Mutations in an antibody Fv designed against CyaY

The starting design was an antibody Fv modelled against the beta sheet and adjoining loops of CyaY, an iron-sulfur cluster assembly protein from Burkholderia cenocepacia. All structures and binding outcomes here were computed, and none was measured.

Target sequence: MSDTEYLARAEAVLAAVERTVDVANDGDHDIDLERNGSVLTLTFENGSKIIVNLQPPMKEVWIAAKAGGFHYRFIDGEWRDTRTGTEFFSALTDYATQQAGLPITFSA

Starting design: VH: EVQLVQSGAEVKKPGASVKVSCKASGYDFKYYPTHWVRQAPGQGLEWIGGIVPVLDLTIYRRKFQGRVTMTADTSTSTVYMELSSLRSEDTAVYYCARAFGDFLDYWGQGTLVTVSS VL: DVQVTQSPSSLSASVGDRVTITCRSSQSPESSLIIIVISWYLHKPGKAPQLLIYETSKRASGVPDRFSGSGSGTDFTLTISSLQPEDFATYYCMQLLYWRVTFGQGTKVEIK

The two are predicted to dock like this:
């Protein structure tokens, strides 16, 4: 995958996360969303954070959450965990739901 | 190039404290955890704790809880590990290491801390 | 507390020998989101530890192909297919999960 293709696909991930958080905040959520370049910071009401950031040298997208640090590569049309193969938005849904204490579903 | 450079050797008396620094360069420091690992003479590697600057999170091994404090200064890309109430069994080489996901890819050169009366 | 048990604690071997070191985690896999992976480190006196293998089976940059890692679940293996004089060292396996690090006890490899 070229650098240009990576950046386009990875930026789409950040945009999708932003859209989901914006929609969730129109409902019952109160998630502080901060974007700084290639880094998204989600801060939940209990003060915990999730960081989603781009890692162009590895062509990866990273999640740092309370549960740990997780790395994703674009494989077969999806961003998949480099260890488990779990799809990015499904995993983020689980981590964010645990930290928010209220269901939130992320999707592309 | 990724580098972790630690402060120099320390000699301390029992009951004192020691603060070891680990200065990072060549990468965006705040997005990578830094862990501290020590090796006492004749012993294996022992994890002390870690710090995740972007999450404002510190995690200590239970054995060290209450005696260790880890801090990060993102403006200088430096992690500090302070160990208090030193005992002779705390004599060891102390390493800082960067985590990349689930492994430690770059290590500092080590800092010898000697605790003797 | 999670234990990572490494075996053997020491061994002696000749140049050219095949060496196998095992590592077992006491942590059970909890879900499809969480799996156990192991990294392996070489440690020589007076030097910092050096990463050899990450994510169970991937060689770190510059590591010779005589080093290989394998395993799944809770059982893992480091193999040195043809031991060289520079491979005299202590080897450690390590698990990093939930931001916590657990080392095995170490295996000292001595060259005859």
């Amino acid at each position: 995958m070229s650098d240009t293709e990576y950046l386009a696909r990875a930026e789409a991930v950040l945009a999708a996360v932003e859209r989901t958080v914006d929609v969730a905040n129109d409902g019952d959520h109160d998630i502080d969303l901060e974007r700084n370049g290639s880094v998204l910071t989600l801060t939940f009401e209990n003060g915990s954070k999730i960081i989603v950031n781009l890692q162009p040298p590895m062509k990866e997208v990273w999640i740092a959450a309370k549960a740990g640090g997780f790395h994703y590569r674009f494989i077969d049309g999806e961003w998949r965990d480099t260890r488990t193969g779990t799809e990015f938005f499904s995993a983020l849904t689980d981590y964010a739901t645990q930290q928010a204490g209220l269901p939130i579903t992320f999707s592309a | 190039e990724v580098q972790l450079v630690q402060s120099g050797a320390e000699v301390k008396k029992p009951g004192a404290s020691v603060k070891v620094s680990c200065k990072a360069s060549g990468y965006d420091f705040k997005y990578y955890p830094t862990h501290w690992v020590r090796q006492a003479p004749g012993q294996g590697l022992e994890w002390i704790g870690g710090i995740v600057p972007v999450l404002d999170l510190t995690i200590y091994r239970r054995k060290f809880q209450g005696r260790v404090t880890m801090t990060a200064d993102t403006s200088t890309s430096t992690v500090y590990m302070e160990l208090s109430s030193l005992r002779s069994e705390d004599t060891a080489v102390y390493y800082c290491a960067r985590a990349f996901g689930d492994f430690l890819d770059y290590w500092g050169q080590g800092t010898l801390v000697t605790v003797s009366s | 507390d999670v234990q990572v048990t490494q075996s053997p604690s020491s061994l002696s071997a000749s140049v050219g020998d095949r060496v196998t070191i095992t590592c077992r985690s006491s942590q059970s896999p909890e879900s499809s989101l969480i799996i156990i992976v192991i990294s392996w480190y070489l440690h020589k006196p007076g030097k910092a530890p050096q990463l050899l293998i990450y994510e169970t089976s991937k060689r770190a940059s510059g590591v010779p192909d005589r080093f290989s890692g394998s395993g799944s679940g809770t059982d893992f293996t480091l193999t040195i297919s043809s031991l060289q004089p520079e491979d005299f060292a202590t080897y450690y396996c390590m698990q990093l999960l939930y931001w916590r690090v657990t080392f095995g006890q170490g295996t000292k490899v001595e060259i005859k």

Binder residues carry H: or L: for the heavy or light chain, and target residues have no prefix. Numbering is sequential along each chain, not by an antibody scheme.

The heavy chain covered the sheet. In CDR-H1, H:Tyr31 lay against Val39 and H:Tyr32 against Trp62. In CDR-H2, H:Val54 met Ile51, H:Leu55 met Lys49 and Ala64, and H:Asp56 formed a salt bridge with Lys49. CDR-H3 set H:Phe100 against Met58, Trp62 and His71, and paired H:Asp102 with Arg83. The light chain also reached Arg83, through CDR-L1 and CDR-L2, while L:Tyr98 and L:Trp99 of CDR-L3 lay along the stretch from Ala65 to Gly69. This design was the first incumbent, the running best from which each candidate was made and against which it was judged.

Candidate 1 carried H:Y31A + H:D102Q + L:I34V. H:Tyr31 had touched Val39, H:Asp102 had made the salt bridge to Arg83, and L:Ile34 had rested on Phe70. It scored far below the incumbent and could not be placed reliably on the target. Trimming two hydrophobic contacts while removing a charge pair probably cost too much, though the separate effects were unknown.

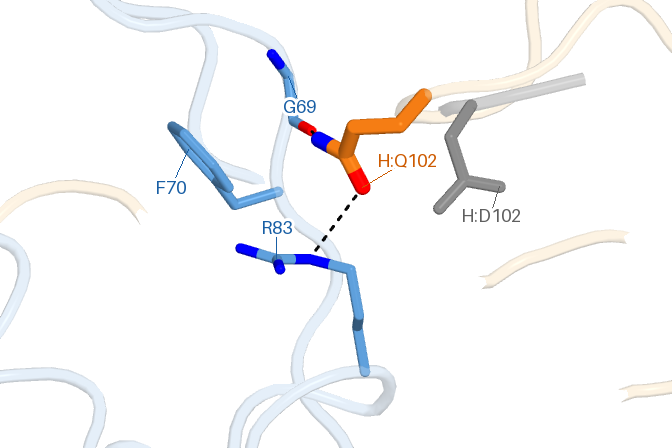
H:D102Q is shown near Gly69, Phe70 and Arg83, with the old side chain in gray, the new one in orange and target residues in blue. In every panel, a dashed line is a polar contact in that particular model; the text follows the consensus of the predictions, so the two can differ.

Candidate 2 combined H:D102A + L:L33K + L:W99Y. H:Asp102 had paired with Arg83, and L:Leu33 had touched Thr86, Ala91 and Asp94. L:Trp99 had covered Gly68 and Gly69 and hydrogen-bonded to the backbone of Ala65 and Lys66. The combination scored far below the incumbent, with no dependable pose. Like candidate 1, it removed the charge facing Arg83, a plausible shared cause.

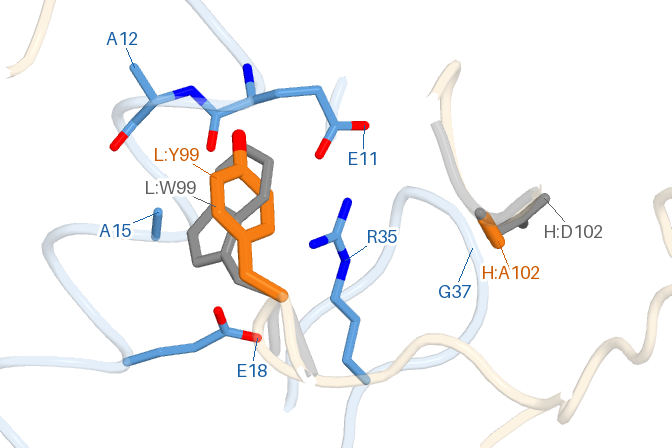
L:W99Y + H:D102A are shown with Glu11, Glu18 and Arg35, the old binder overlaid on the new pose.

In candidate 3, H:Y32L + L:W99I replaced the tyrosine beside Trp62 and the tryptophan along Ala65 to Gly69. It scored far below the incumbent, and its placement was uncertain. Isoleucine has neither a flat ring to lay over glycines nor a side-chain hydrogen-bond donor, which may have mattered on this exposed backbone.

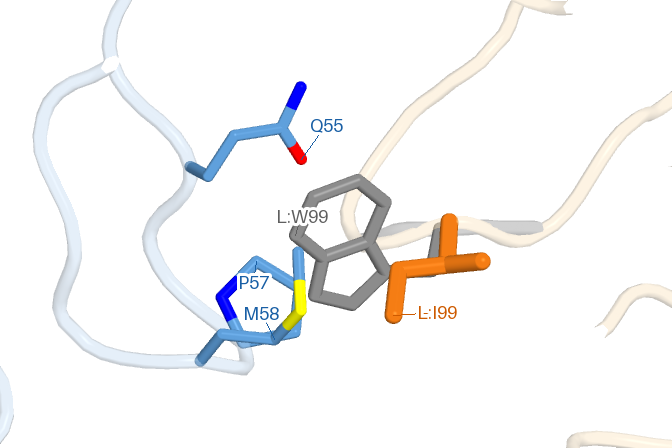
L:W99I appears with Gln55, Pro57 and Met58, the old binder overlaid on the new pose.

Candidate 4, L:Y98H + L:W99R, changed the tyrosine on Ala67 and the neighbouring backbone-bound tryptophan. It scored far below the incumbent, and no trustworthy pose emerged. Arginine can donate hydrogen bonds, but a flexible, charged chain was perhaps a poor substitute for a rigid ring. The histidine could also have contributed.

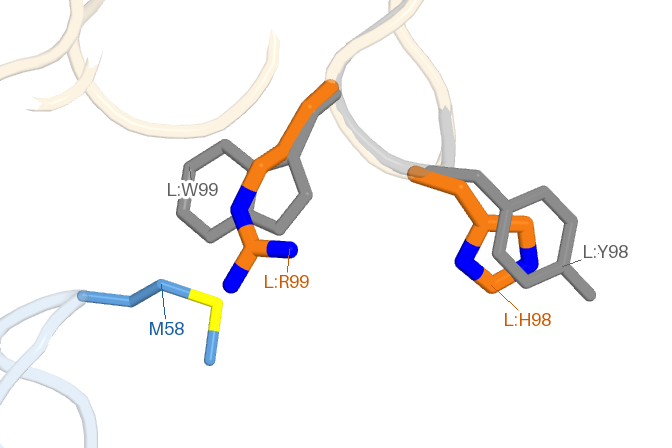
L:Y98H + L:W99R are drawn with Met58, the old binder superimposed on the new pose.

Candidate 5 introduced H:G101N + L:S32Y + L:V37Y. H:Gly101 had grazed Gly69 and His71, L:Ser32 had brushed Thr84 and Thr86, and L:Val37 had leaned on Arg83. It scored about level with the incumbent and was not kept. In a shifted pose, H:Asn101 met Trp62 and His71, L:Tyr32 found no lasting partner, and L:Tyr37 only skimmed Arg83. H:Leu55 gained Ala65, H:Leu57 gained Lys66, and L:Ile34 made a backbone-to-backbone hydrogen bond with Arg83. However, H:Tyr31 left Val39, H:Tyr32 left Trp62 and H:Phe100 left Met58, so gains and losses apparently cancelled.

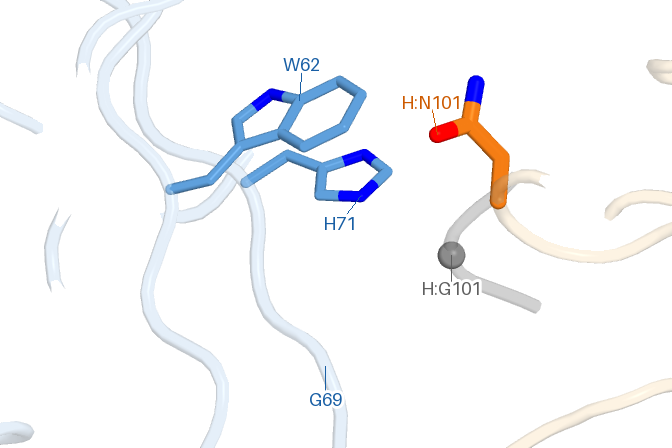
H:G101N is shown with Trp62, Gly69 and His71.

Candidate 6 carried L:L33Y + L:V37Q + L:E55Q. L:Leu33 had sat against Thr86, Ala91 and Asp94, while L:Val37 and L:Glu55 had both contacted Arg83. The set scored far below the incumbent and lacked a reliable pose. Making one neighbour of Arg83 polar and neutralizing another may have spoiled its surroundings, or the larger ring at L:33 may have fitted badly.

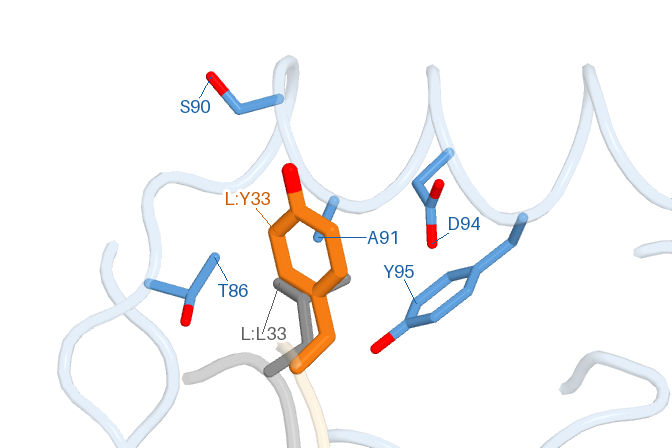
L:L33Y is shown with Thr86, Ala91, Asp94 and Tyr95.

Candidate 7 was the single mutation H:Y32I, at the tyrosine touching Trp62. It scored about the same as the incumbent, which stayed. H:Ile32 made no persistent target contact, while L:Leu33 picked up Tyr95. The ring at H:32 therefore seemed dispensable, pointing to L:W99I as the likelier problem in candidate 3.

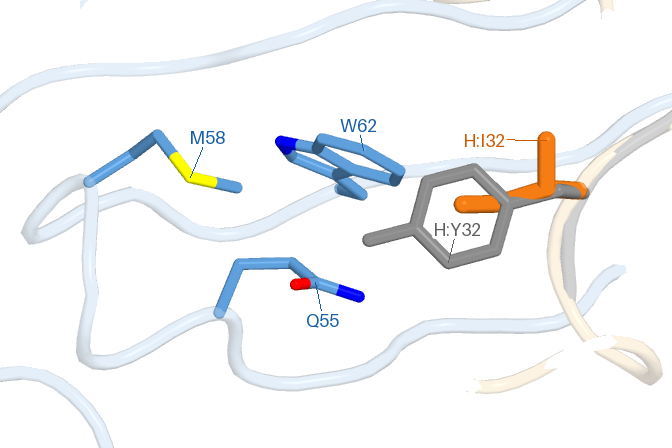
H:Y32I appears with Gln55, Met58 and Trp62.

Candidate 8, H:Y32I + L:Y98W + L:W99L, altered the residues on Trp62, Ala67 and the backbone around Gly68, respectively. It scored far below the incumbent, its position on CyaY unresolved. Since H:Y32I alone had been tolerated, suspicion fell on the CDR-L3 pair, where leucine could not supply the old hydrogen bonds and tryptophan added bulk next door.

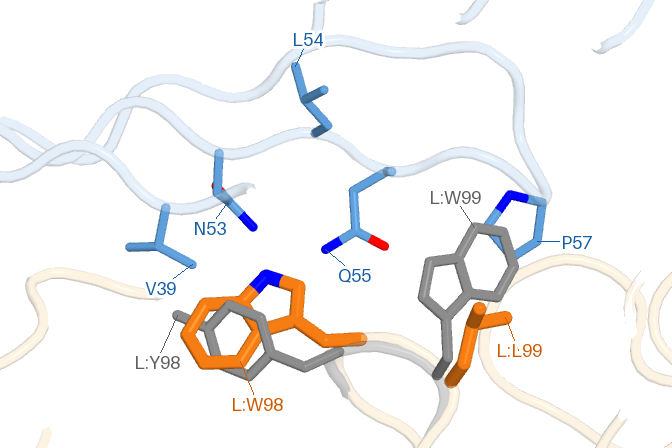
L:Y98W + L:W99L are shown with Val39, Asn53 and Gln55, the old binder overlaid on the new pose.

Candidate 9 was the single mutation L:W99Y. The tryptophan had bonded to the backbone of Ala65 and Lys66 and covered Gly68 and Gly69. This candidate scored above the incumbent and replaced it. L:Tyr99 hydrogen-bonded to the backbone of Ala65 and Gly68 and lay against Lys66 and Gly68, and L:Leu33 gained Tyr95. Tyrosine retained a flat ring, and its hydroxyl, able to both donate and accept, probably matched this backbone better. The result also implicated the other two mutations in candidate 2.

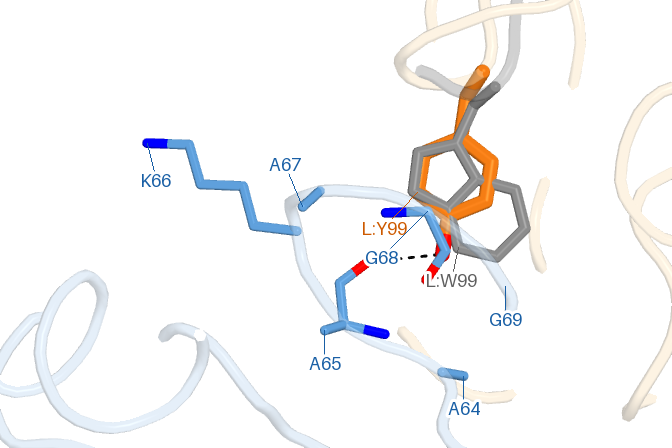
L:W99Y is shown along the target segment from Ala64 to Gly69.

Candidate 10 added L:I35D to the new incumbent, at an isoleucine that had rested on Arg83 and Thr84. It scored far below, and its pose could not be trusted. Although an aspartate near an arginine looks attractive, this spot seemed to need nonpolar surface, and a short, charged side chain is costly to withdraw from water.

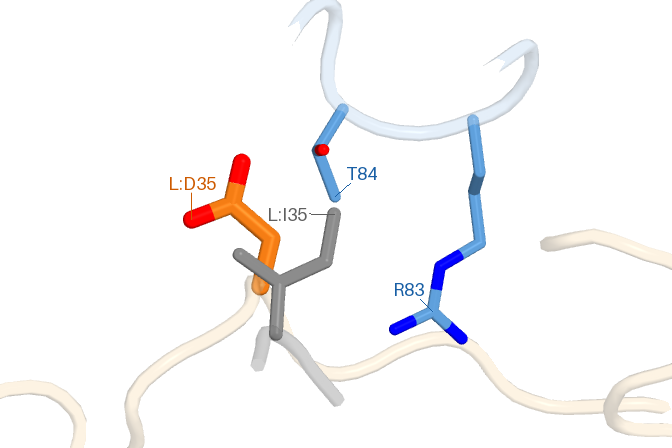
L:I35D is drawn with Arg83 and Thr84.

In candidate 11, H:Y31S + H:V54F changed a tyrosine that by then touched both Val39 and Asn53, and the valine on Ile51. The pair scored far below the incumbent, leaving no credible pose. Loss of the H:31 ring, as in candidate 1, or crowding by phenylalanine against the sheet could have been responsible.

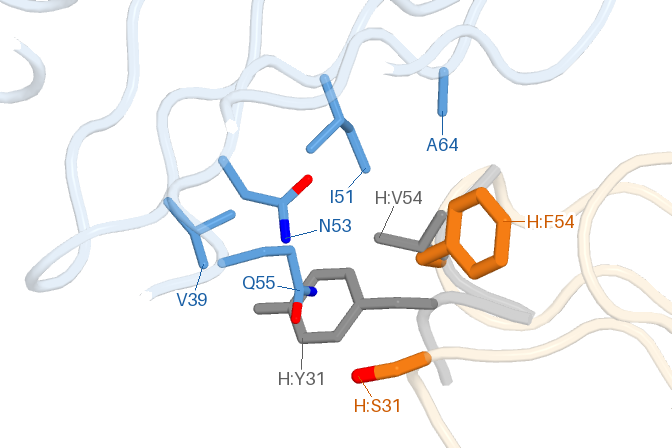
H:Y31S + H:V54F appear with Val39, Ile51, Asn53 and Ala64.

Candidate 12 made only H:V54L, again at the valine on Ile51. It scored on a par with the incumbent and was not carried forward. Leucine touched the same Ile51, suggesting room for an extra carbon but little to gain from it.

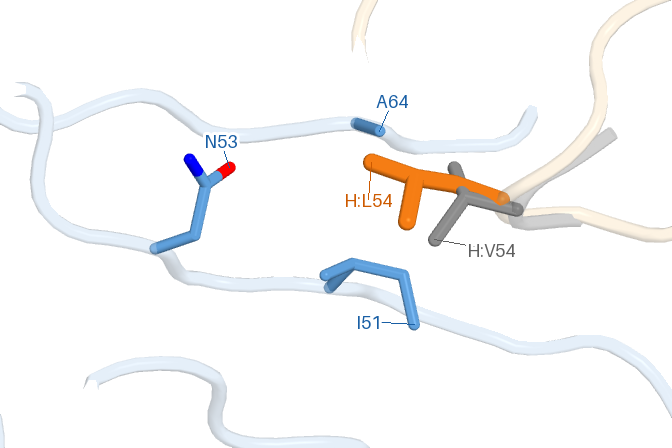
H:V54L is shown with Ile51, Asn53 and Ala64.

Candidate 13 combined H:Y32I + L:I35Y + L:Y98F. H:Tyr32 had contacted Trp62, L:Ile35 had contacted Arg83 and Thr84, and L:Tyr98 had contacted Ala67. It scored far below the incumbent and could not be positioned with confidence. Given the earlier single mutations, a bulky ring at the sensitive L:35 site was the leading suspect, though it was not tested alone.

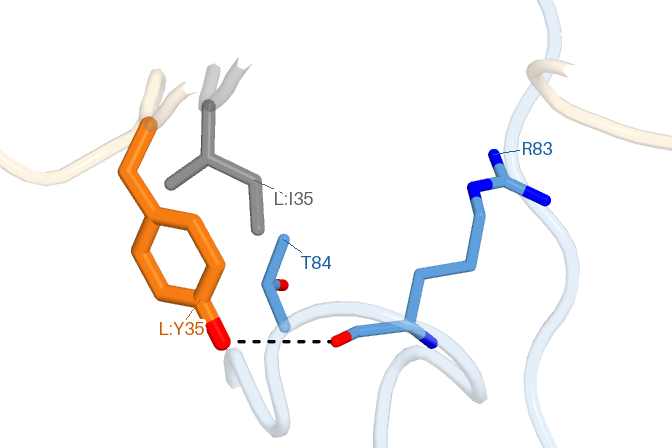
L:I35Y appears with Arg83 and Thr84.

Candidate 14 carried H:V52I + L:I35K + L:Y99W. H:Val52 had made no consistent contact, L:Ile35 had lain on Arg83 and Thr84, and L:Tyr99 had bonded to the backbone of Ala65 and Gly68. It scored far below the incumbent, with an uncertain pose. Restoring tryptophan presumably surrendered the earlier gain, and lysine may have added repulsion from Arg83.

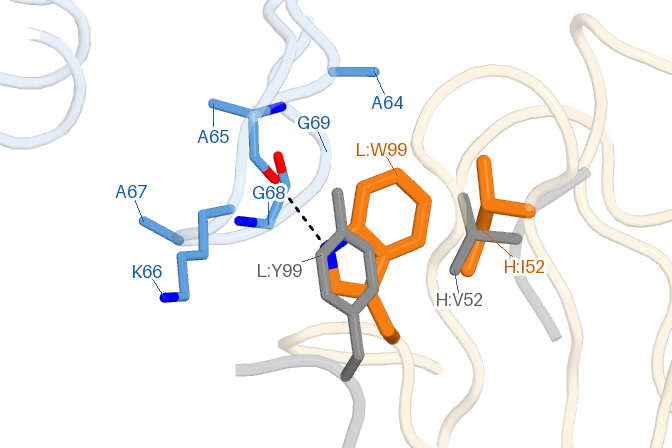
H:V52I + L:Y99W are shown with the segment from Ala64 to Gly69.

Candidate 15 carried H:Y31F + H:F100Y + L:Y98A. H:Tyr31 had touched Val39 and Asn53, H:Phe100 had sat among Met58, Trp62 and His71, and L:Tyr98 had rested on Ala67. It scored far above the incumbent, and all three mutations were kept. H:Phe31 retained both partners and added Trp62. H:Tyr100 gave up Met58 but stayed against Trp62 and His71 and formed a hydrogen bond to Glu60. L:Ala98 only grazed Lys66, Ala67 and Gly68, so a ring there appeared unnecessary. Fuller aromatic packing and a hydroxyl paired with a carboxylate were plausible gains, but no mutation could be credited individually.

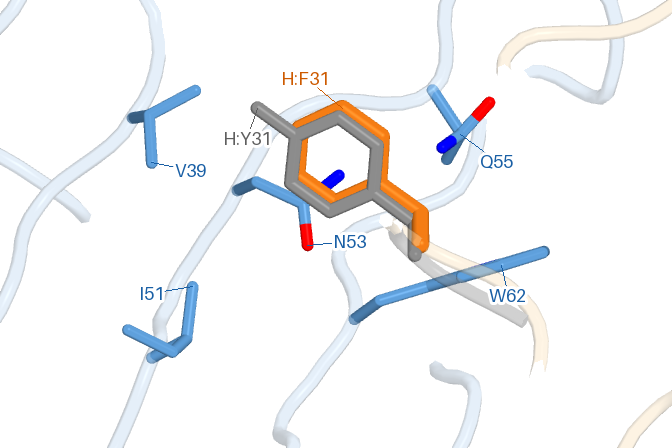
H:Y31F is shown with Val39, Asn53 and Trp62.

Candidate 16, H:F31Y + L:I35K, changed the phenylalanine on Val39, Asn53 and Trp62 and the isoleucine that now rested on Thr84. It scored far below the incumbent. H:Tyr31 kept the same partners, whereas L:Lys35 scarcely reached Arg83 and Thr84. Elsewhere H:Asp56 regained its salt bridge with Lys49, L:Ile34 gained Ala67, and L:Leu33 traded Asp94 for Gln98. Those additions did not compensate, perhaps because a hydrophobic contact had given way to a positive charge near Arg83, although the restored hydroxyl at H:31 could have shared the blame.

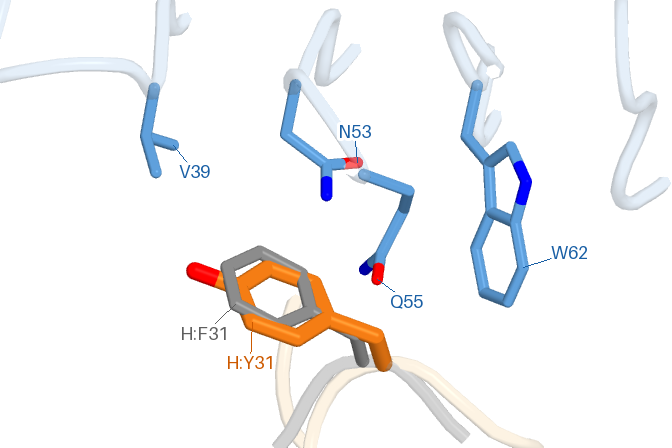
H:F31Y is drawn with Val39, Asn53, Gln55 and Trp62.

In candidate 17, H:Y32S + L:I35D replaced the residues lying on Trp62 and Thr84. The pair scored far below the incumbent and yielded no dependable pose. L:I35D alone had done similar damage in candidate 10, so little could be inferred about the serine.

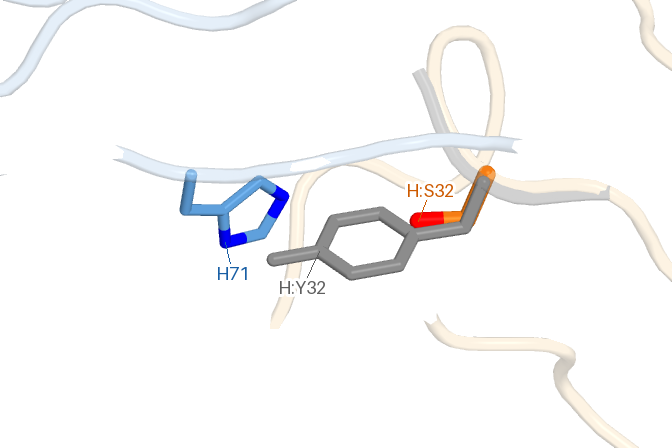
H:Y32S appears with His71, the old binder superimposed on the new pose.

Candidate 18 introduced H:F29I + H:K30T, at two CDR-H1 residues without stable target contacts. It scored slightly above the incumbent and took its place. Neither new residue engaged the target steadily, though L:Tyr99 gained packing against Ala65. The contacts did not clearly explain the small gain, and a subtle change in loop shape was only a possibility.

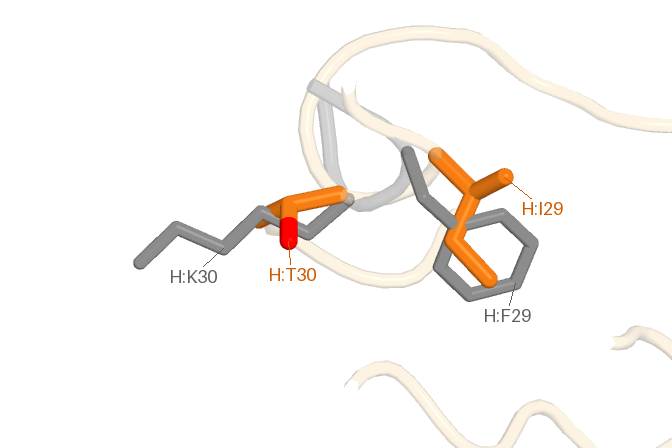
H:F29I + H:K30T are shown with no target residue near enough to draw.

Candidate 19 combined H:F31Y + L:Y99W. H:Phe31 had touched Val39, Asn53 and Trp62, and L:Tyr99 had lain along Ala65, Lys66 and Gly68, bonding to the backbone of Ala65 and Gly68. It scored far below the incumbent. H:Tyr31 lost Trp62, while L:Trp99 bonded to the backbone of Ala65 and Lys66 and covered Ala64, Gly68 and Gly69. H:Tyr100 gained Met58 and L:Ser32 gained a backbone hydrogen bond to Thr86, but H:Leu55 left Ile51 and L:Val37 left Arg83. The result agreed with the earlier preference for tyrosine at L:99 and suggested, without isolating it, a preference for phenylalanine at H:31.

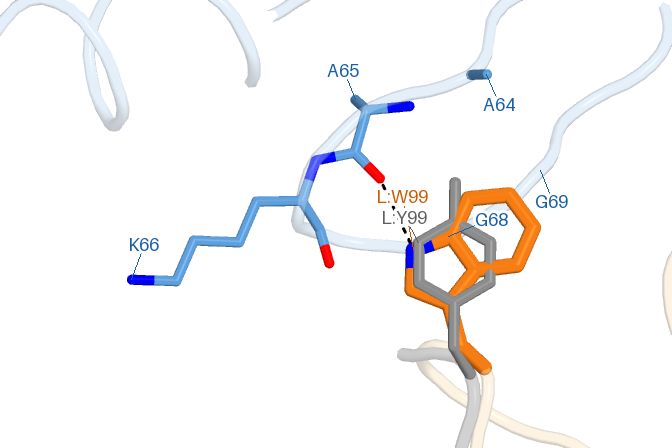
L:Y99W is shown with Ala64, Ala65, Lys66, Gly68 and Gly69.

The best design overall was candidate 18, which carried H:F29I + H:K30T + H:Y31F + H:F100Y + L:Y98A + L:W99Y. It scored far above the starting design, and its interface was predicted with confidence.

Final design: VH: EVQLVQSGAEVKKPGASVKVSCKASGYDITFYPTHWVRQAPGQGLEWIGGIVPVLDLTIYRRKFQGRVTMTADTSTSTVYMELSSLRSEDTAVYYCARAYGDFLDYWGQGTLVTVSS VL: DVQVTQSPSSLSASVGDRVTITCRSSQSPESSLIIIVISWYLHKPGKAPQLLIYETSKRASGVPDRFSGSGSGTDFTLTISSLQPEDFATYYCMQLLAYRVTFGQGTKVEIK

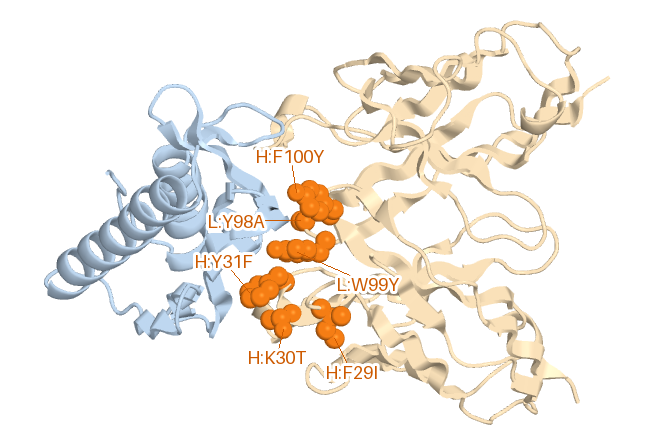
The whole final complex is shown with the target in pale blue, the binder in pale orange and side chains that differ from the start as orange spheres.

Taken together, the predictions favored aromatic rings on the sheet and its adjoining backbone, with hydroxyls where they had partners. The clearest case was tyrosine at L:99, bonded to the backbone of Ala65 and Gly68. Phenylalanine at H:31, against Val39, Asn53 and Trp62, and tyrosine at H:100, against Trp62 and His71 and bonded to Glu60, were favored as a set with alanine at L:98. Aliphatic residues completed the surface: valine or leucine at H:54 on Ile51, H:Leu55 across Lys49, Ile51 and Ala64, L:Ile34 on Phe70 and, notably, L:Ile35 on Thr84. Arg83 was held by the acidic H:Asp102, with L:Val37 and L:Glu55 alongside. The ring at H:32 seemed to matter less.

The predictions argued against replacing L:Ile35 with aspartate and, less directly, with lysine or tyrosine. On the evidence of combined mutations only, they also disfavored a nonaromatic residue at L:99, a small one at H:31, a large ring at H:54 and removal of the negative charges around Arg83.